# Reading a minibinder interface on tRNA-specific adenosine deaminase

An arginine stands out at this site: it projects from a helix of the target, and the starting binder met it with an aspartate on either side. The target was tRNA-specific adenosine deaminase, an enzyme that converts adenosine to inosine in tRNA, and the binder was a small helical protein of 64 residues.

Target sequence: MDLKWDRRFLALAHHISQWSKDPSTQVGCVVVGPDREIRSTGFNGLPRGIEDTVERLGTRELKYPLICHAEENAIMHAARIGVALKGCMAYVTWPPCTRCARSLIQAGVDEVVYPGPIEIPERWEEDFRISKAMFDEAGVSVREVDTREG

Starting binder: DLSEDEQMLYAIAAQMLRLIQAGMSPGNEDGKDFESYKKSVMAMAADFSPEEKARLEAFLESLR

The predicted pose of the binder on its target:
């Protein structure tokens, strides 16, 4: 995948993140096949059929147990419609946490791409480091793509 | 004549729309309105020239 197409899919992922009803954190994910076909998308949100009240989305203790990450939603949507993600590239607007890194690996995703530069908050530095190490060990390519200009 | 990048983006846009119309839209939400779809495609064309963007937008409107 050349750099222009990386930026285009990251721009799509960013736009999809804006569909999230989470008032504080909006993440988008686009999973793309080897022919640049879109296999799935996702954004963070409560599960289908779970009421997304202002209280739940605005209260960390209520939100965190219920919220599905963009990567998880993209994987599970592919599962719902019967689309394989093996050999695909995941474009995500924020680096995957350890939970999502495990899921992307198990889904057979070959590459993860996110925009840079990204400043990881101190509270997430350990998680980010573990996720990168997990991808490296599993042979999943991780690329930070500069999106400050096109 | 469309450039190679334009041809590819047009093909991707058509694929996305067919999936949405068939109720097989990608993502964790079923069905999106046409304006949301159009904005998604135009976000991918941020580096297109004004002429290329105008052609793309006209193409998308023809699919409405």
């Amino acid at each position: 995948m050349d750099l222009k197409w990386d930026r285009r899919f990251l721009a799509l992922a960013h736009h999809i993140s804006q569909w999230s009803k989470d008032p504080s954190t909006q993440v988008g994910c686009v999973v793309v096949g080897p022919d640049r076909e879109i296999r799935s998308t996702g954004f963070n949100g409560l599960p289908r059929g779970i009421e997304d009240t202002v209280e739940r989305l605005g209260t960390r203790e209520l939100k965190y147990p219920l919220i599905c990450h963009a990567e998880e939603n993209a994987i599970m949507h592919a599962a719902r419609i019967g689309v394989a993600l093996k050999g695909c590239m995941a474009y995500v607007t924020w680096p995957p946490c350890t939970r999502c890194a495990r899921s992307l690996i198990q889904a057979g995703v070959d590459e993860v791409v996110y925009p840079g530069p990204i400043e990881i908050p101190e509270r997430w530095e350990e998680d980010f480091r573990i996720s990168k190490a997990m991808f490296d060990e599993a042979g999943v390519s991780v690329r930070e793509v500069d999106t400050r200009e096109g | 004549d469309l450039s190679e990048d334009e041809q590819m983006l047009y093909a991707i846009a058509a694929q996305m729309l067919r999936l949405i119309q068939a109720g097989m839209s990608p993502g964790n939400e079923d069905g999106k309105d046409f304006e949301s779809y159009k904005k998604s495609v135009m976000a991918m064309a941020a580096d297109f020239s004004p002429e290329e963007k105008a052609r793309l937008e006209a193409f998308l409107e023809s699919l409405r």

Every structure and outcome here was computed, and none was measured in an assay.

The binder's first helix lay against the target's Trp5 and Phe9 and the loop from Arg36 to Ile38. Its second helix ran past the target's Leu12, His15 and Trp19, while its Asp5 and Asp47 paired with that arginine, Arg8. A script chose each mutation and applied it to the best design so far.

## 1. Phenylalanine 48 to glutamate

We begin in the loop after the binder's second helix, where Phe48 only grazed the target's Arg8. Glutamate here was a large predicted loss for binding. The model could no longer place the binder reliably, despite the new charge opposite to the arginine's. So faint a contact hardly explains that; perhaps the ring supported the binder's own fold.

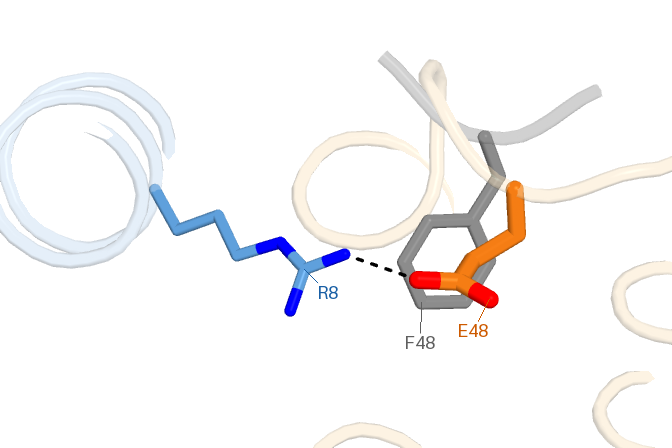
Phenylalanine 48 to glutamate beside the target's Arg8, with the old side chain gray, the new one orange and target residues blue. Here and below, any dashes link polar atoms that lie close in one sampled model; the discussion ignores those that don't recur across predictions.

## 2. Serine 40 to glutamine

On the binder's second helix, Ser40 made a hydrogen bond to the target's His15. Consider glutamine in its place. Relative to the best design so far, still the starting one, predicted affinity was sharply lowered. No dependable arrangement of the complex emerged. Glutamine can also form hydrogen bonds, but it may have been too long for the space.

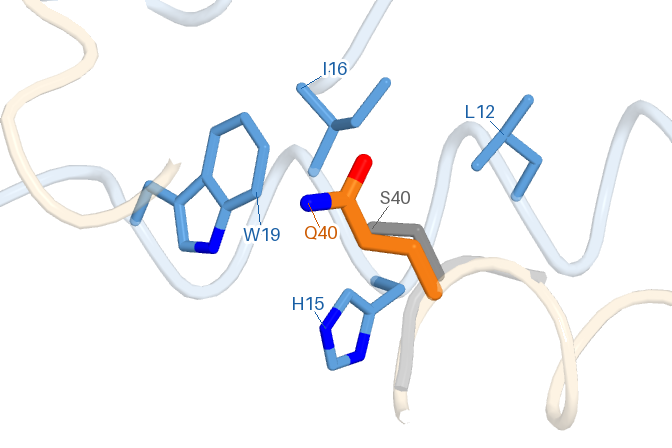
Serine 40 to glutamine, with the target's Leu12, His15, Ile16 and Trp19.

## 3. Aspartate 5 to glutamate

Asp5, early in the binder's first helix, formed salt bridges with the target's Lys4 and Arg8 and rested against the arginine. When glutamate was modeled there, the complex was strongly destabilized. Its geometry became uncertain. Since the charge was preserved, the extra methylene probably put the carboxylate in a less useful place.

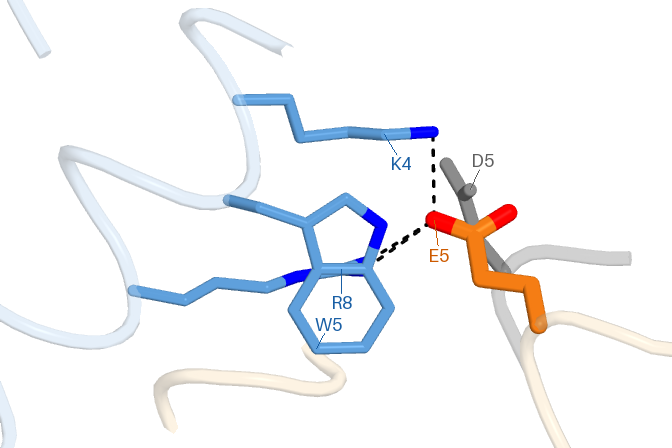
Aspartate 5 to glutamate, with the target's Lys4, Trp5 and Arg8.

## 4. Aspartate 5 to isoleucine

The same binder aspartate, partner to the target's Lys4 and Arg8, next became isoleucine. This was a heavy loss for predicted binding, and again the binder found no convincing position. Isoleucine cannot form salt bridges. Taken with the glutamate trial, this suggested that both the charge and the short reach of aspartate mattered.

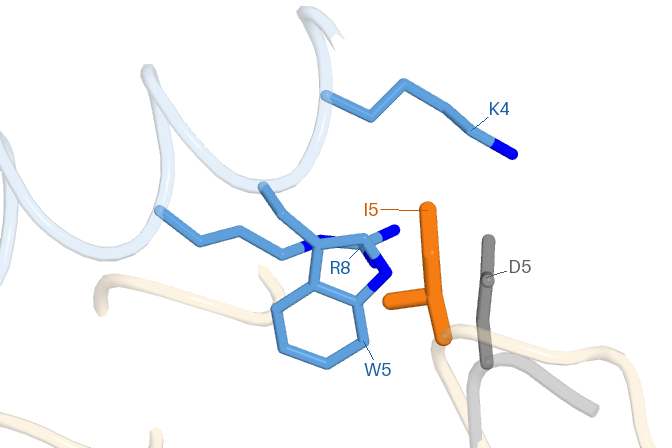
Aspartate 5 to isoleucine, the variant laid onto the earlier design's pose, with the target's Lys4, Trp5 and Arg8.

## 5. Phenylalanine 48 to serine

Return to the binder's Phe48, at the fringe of the target's Arg8, and consider serine. Predicted affinity was probably lowered, though this result was less certain. The model gave no trustworthy placement. Both polar replacements removed a large hydrophobic ring, which fitted a structural role for phenylalanine without proving it.

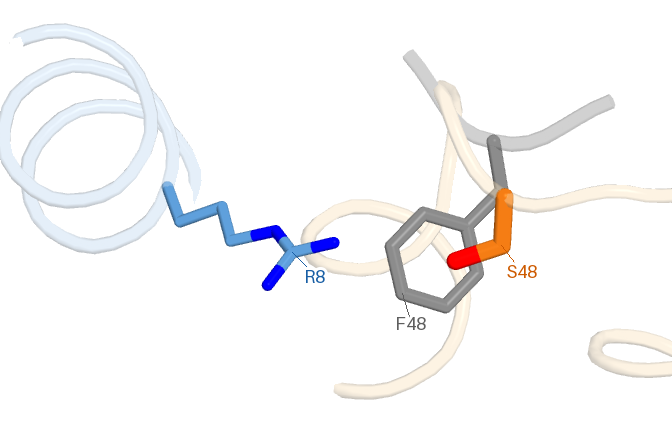
Phenylalanine 48 to serine, beside the target's Arg8.

## 6. Methionine 8 to glutamine

Met8, on the binder's first helix, lay against the target's Trp5 and Arg36. When it was modeled as glutamine, the complex was greatly stabilized, and this became the best design so far. Gln8 kept both contacts and added a hydrogen bond to Arg36. A side chain of similar length with a polar tip apparently suited this border between an aromatic ring and a charged loop.

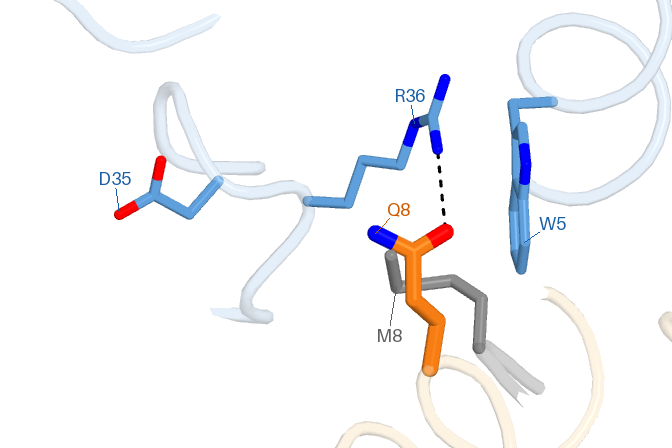
Methionine 8 to glutamine, with the target's Trp5, Asp35 and Arg36.

## 7. Lysine 32 to isoleucine

Lys32 sat in the loop between the binder's first two helices. It had touched the target's Trp19 at the start, but made no lasting contact in the Gln8 design. Isoleucine was a large predicted gain for binding and was carried forward with Gln8. Ile32 settled against Trp19, where a compact hydrophobic group probably covered the ring better than a flexible, charged lysine.

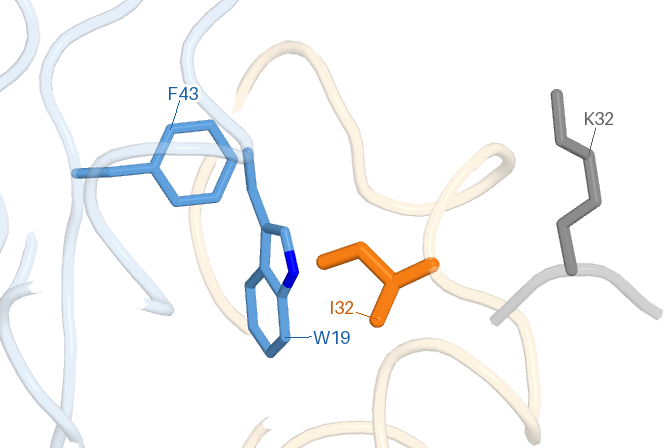
Lysine 32 to isoleucine, the old binder laid onto the new pose, with the target's Trp19 and Phe43.

## 8. Serine 40 to arginine

In this new best design, the binder's Ser40 nestled against the target's His15 and Trp19. Consider arginine there. Predicted affinity fell steeply, and the model could not settle on a bound arrangement. As with glutamine, the likely trouble was a long side chain where the helices approached closely.

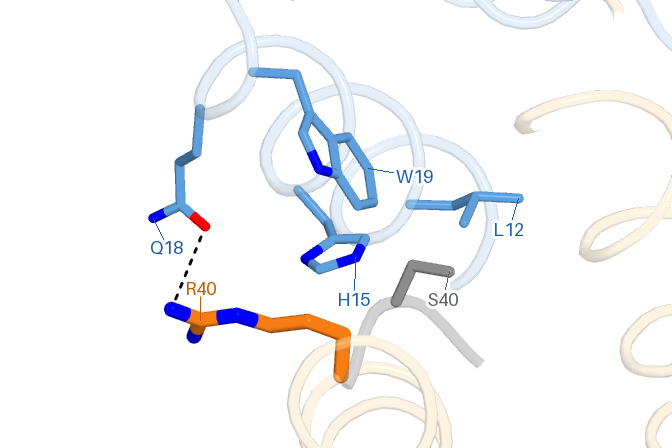
Serine 40 to arginine, with the target's Leu12, His15, Gln18 and Trp19.

## 9. Isoleucine 20 to alanine

Late in the binder's first helix, Ile20 also leaned on the target's Trp19. When alanine was modeled instead, the complex was destabilized. Ala20 made no consistent contact, and the binder's Met24 lost touch with the target's His77. The binder's Ser40 gained hydrogen bonds to the target's His15, and its Gln15 reached the target's Ile38, but these apparently did not repay the lost cover on the tryptophan.

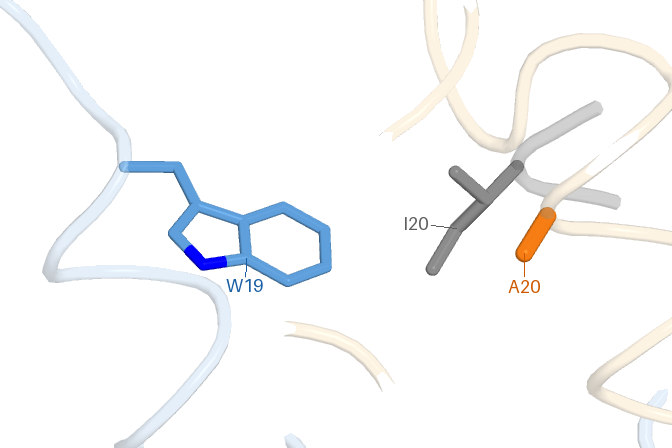
Isoleucine 20 to alanine, beside the target's Trp19.

## 10. Methionine 44 to serine

From the binder's second helix, Met44 reached across the target's Arg8, Phe9 and Leu12. Serine was a major predicted loss for binding. Ser44 touched only Leu12, and the binder's Met16 shifted from the target's Ile38 toward its Ile16 and Trp19. The short polar side chain probably left a hydrophobic patch underfilled.

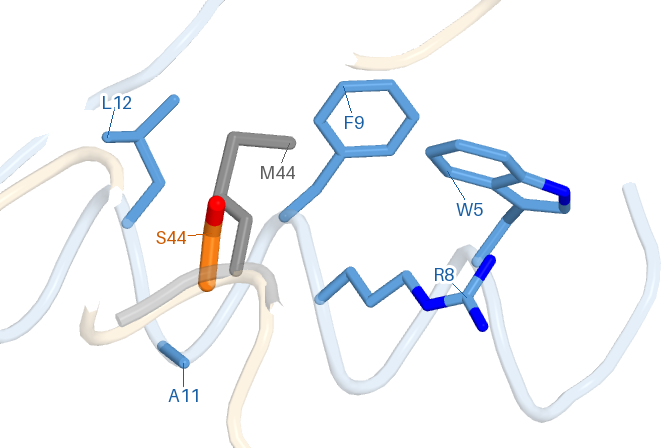
Methionine 44 to serine, with the target's Trp5, Arg8, Phe9, Ala11 and Leu12.

## 11. Glutamine 8 to glutamate

The binder's Gln8 touched the target's Trp5 and Arg36 and hydrogen-bonded to the latter. Consider glutamate, nearly the same shape but charged. Relative to the best design so far, predicted affinity was much lower.

Glu8 kept both neighbors and even formed a salt bridge with Arg36, while the binder's Asp5 and Ser25 lost contact with the target's Trp5 and Phe43, respectively. Perhaps the charge was costly to strip of water, or was repelled by the target's nearby Asp35. A salt bridge on paper need not beat a neutral hydrogen bond.

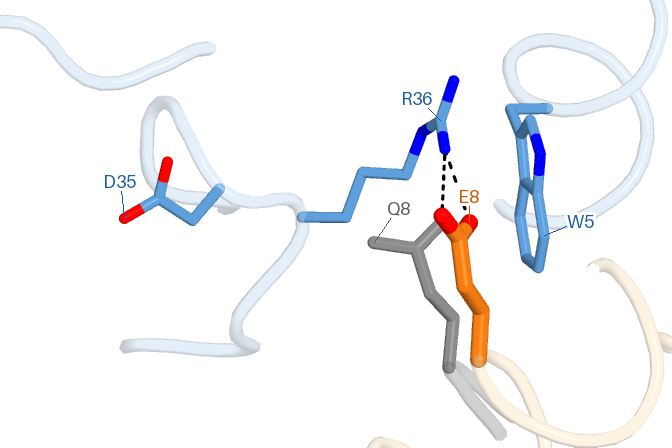
Glutamine 8 to glutamate, with the target's Trp5, Asp35 and Arg36.

## 12. Methionine 44 to phenylalanine

We return to the binder's Met44, lying across the target's Arg8, Phe9 and Leu12. When phenylalanine was modeled there, the complex was severely destabilized. Yet Phe44 kept those contacts and added the target's Trp5, and the binder's Phe48 closed in on Arg8. The contacts alone did not explain the loss. With serine also faring poorly, the patch seemed to need methionine's combination of length and flexibility.

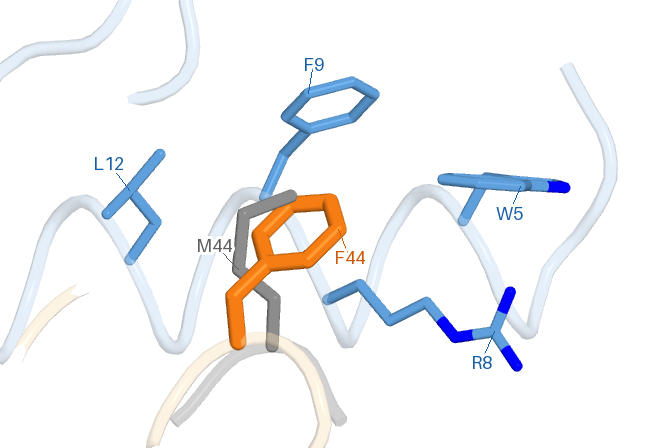
Methionine 44 to phenylalanine, with the target's Trp5, Arg8, Phe9 and Leu12.

## 13. Leucine 9 to isoleucine

Leu9, on the binder's first helix, just brushed the target's Trp5. Isoleucine was predicted to be roughly binding-neutral and was not kept. Ile9 met the target's Trp5 and Arg8, and the binder's Met44 gained a backbone hydrogen bond to Arg8. However, the binder's Met16 and Met44 lost the target's Ile38 and Phe9, respectively, so gains and losses may have canceled.

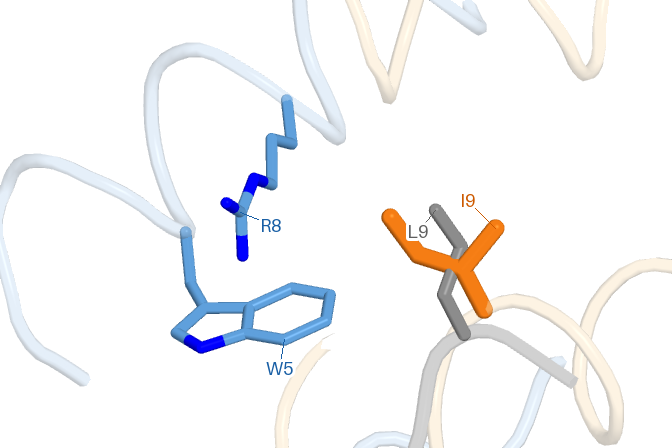
Leucine 9 to isoleucine, with the target's Trp5 and Arg8.

## 14. Asparagine 28 to isoleucine

In the binder's connecting loop, Asn28 made only glancing contact with the target's Lys21. Consider isoleucine here. Predicted affinity was lowered, even though Ile28 reached the target's Trp19. Asparagine readily adopts turn conformations that isoleucine resists, so the cost may have fallen on the loop's shape.

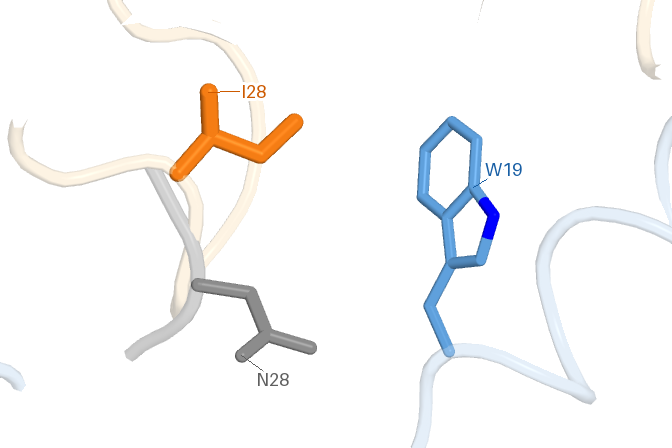
Asparagine 28 to isoleucine, the old binder laid onto the new pose, with the target's Trp19.

## 15. Lysine 39 to histidine

Lys39, on the binder's second helix, lay along the target's His15. When histidine was modeled in its place, the complex was essentially unaffected, and the lysine stayed. His39 scarcely reached His15, which suggested that this contact contributed little.

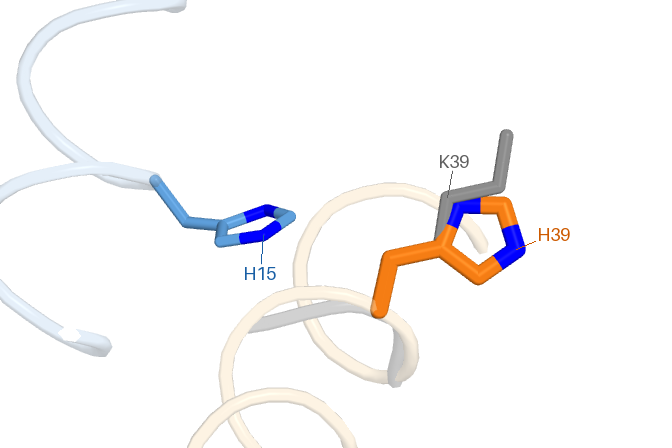
Lysine 39 to histidine, beside the target's His15.

## 16. Glutamate 29 to histidine

Glu29, in the binder's connecting loop, now formed a salt bridge with the target's Arg48. Histidine was about neutral for predicted binding and was not adopted. His29 rested on the target's Phe43 instead, and the binder's Pro26 met the target's Gly45. The new packing plausibly made up for the lost charge pair.

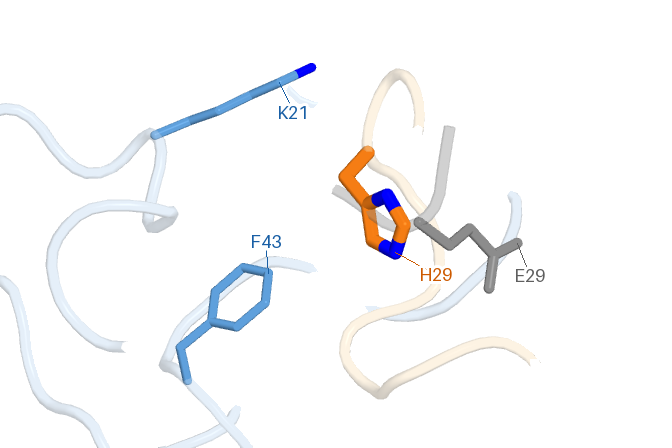
Glutamate 29 to histidine, the old binder laid onto the new pose, with the target's Lys21 and Phe43.

## 17. Leucine 9 to methionine

Back at the binder's Leu9, on the edge of the target's Trp5, consider methionine. Predicted affinity was neither clearly raised nor lowered, so leucine remained. Met9 lay more fully against Trp5, while the binder's Ser25 lost the target's Phe43. As with isoleucine, one hydrophobic side chain seemed to serve about as well as another.

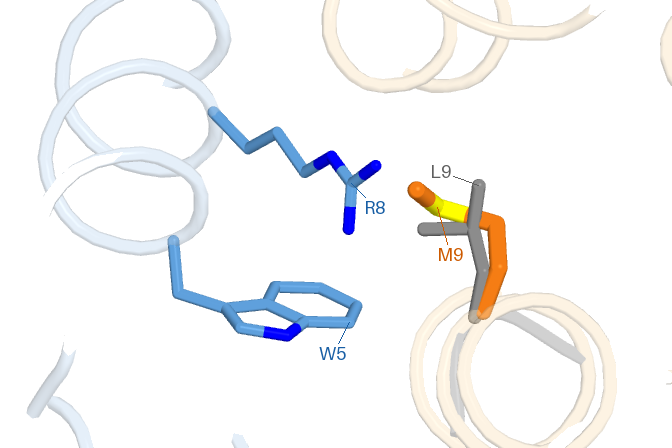
Leucine 9 to methionine, with the target's Trp5 and Arg8.

## 18. Serine 40 to leucine

The binder's Ser40, tucked against the target's His15 and Trp19, next became leucine. When this was modeled, the complex was greatly destabilized. Leu40 kept both neighbors and added the target's Leu12. Polar, charged and hydrophobic replacements had now all fared badly, and all were larger than serine, so crowding was the simplest inference.

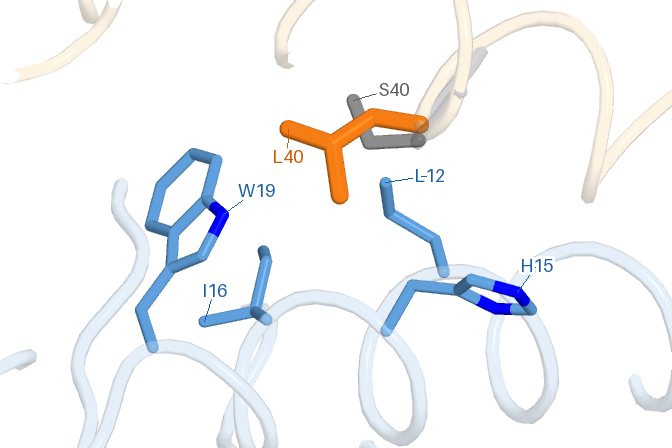
Serine 40 to leucine, with the target's Leu12, His15, Ile16 and Trp19.

## 19. Asparagine 28 to phenylalanine

The binder's Asn28, barely within reach of the target's Lys21, was changed to phenylalanine. This was a predicted loss for binding. Phe28 found no stable partner on the target. Both hydrophobic replacements had done worse, with or without a new contact, hinting that the loop preferred a small polar residue.

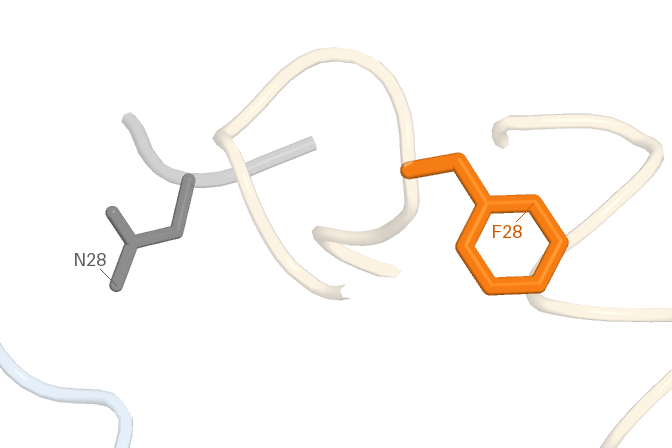
Asparagine 28 to phenylalanine, the old binder laid onto the new pose, with no target residue close enough to draw.

## What this target wants from a binder

The best design overall carried two mutations, methionine 8 to glutamine and lysine 32 to isoleucine. It was predicted to bind far better than the start, with a confidently modeled interface.

Final binder: DLSEDEQQLYAIAAQMLRLIQAGMSPGNEDGIDFESYKKSVMAMAADFSPEEKARLEAFLESLR

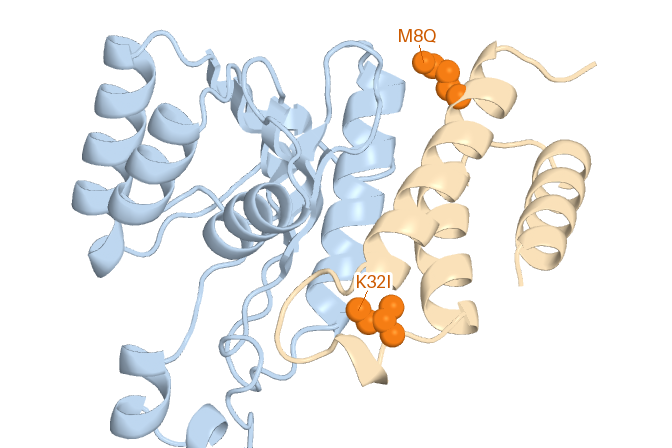
The whole final complex, with the target pale blue, the binder pale orange and the side chains that differ from the start as orange spheres.

Around the target's Lys4 and Arg8, the predictions favored a short acid, aspartate, at binder position 5. Beside the target's Trp5 and Arg36, they favored a neutral amide at binder position 8. The target's Trp19 was best served by hydrophobic cover from the binder's Ile20 and Ile32, with a small serine at binder position 40 next to the target's His15. Across the target's Arg8, Phe9 and Leu12, they favored flexible methionine at binder position 44.

The binder's Ile12, Gln15, Met16 and Leu19 also met the target around Ile38, and its Asp47 paired with the target's Arg8, but these went untested. Binder positions 9, 29 and 39 tolerated the substitutions tried.

On the binder, the predictions argued against bulk at 40, negative charge at 8, large hydrophobic residues at 28, trimming Ile20 or replacing Phe48 with a polar residue. They favored side chains that fitted in size and charge over those that merely touched more of the target.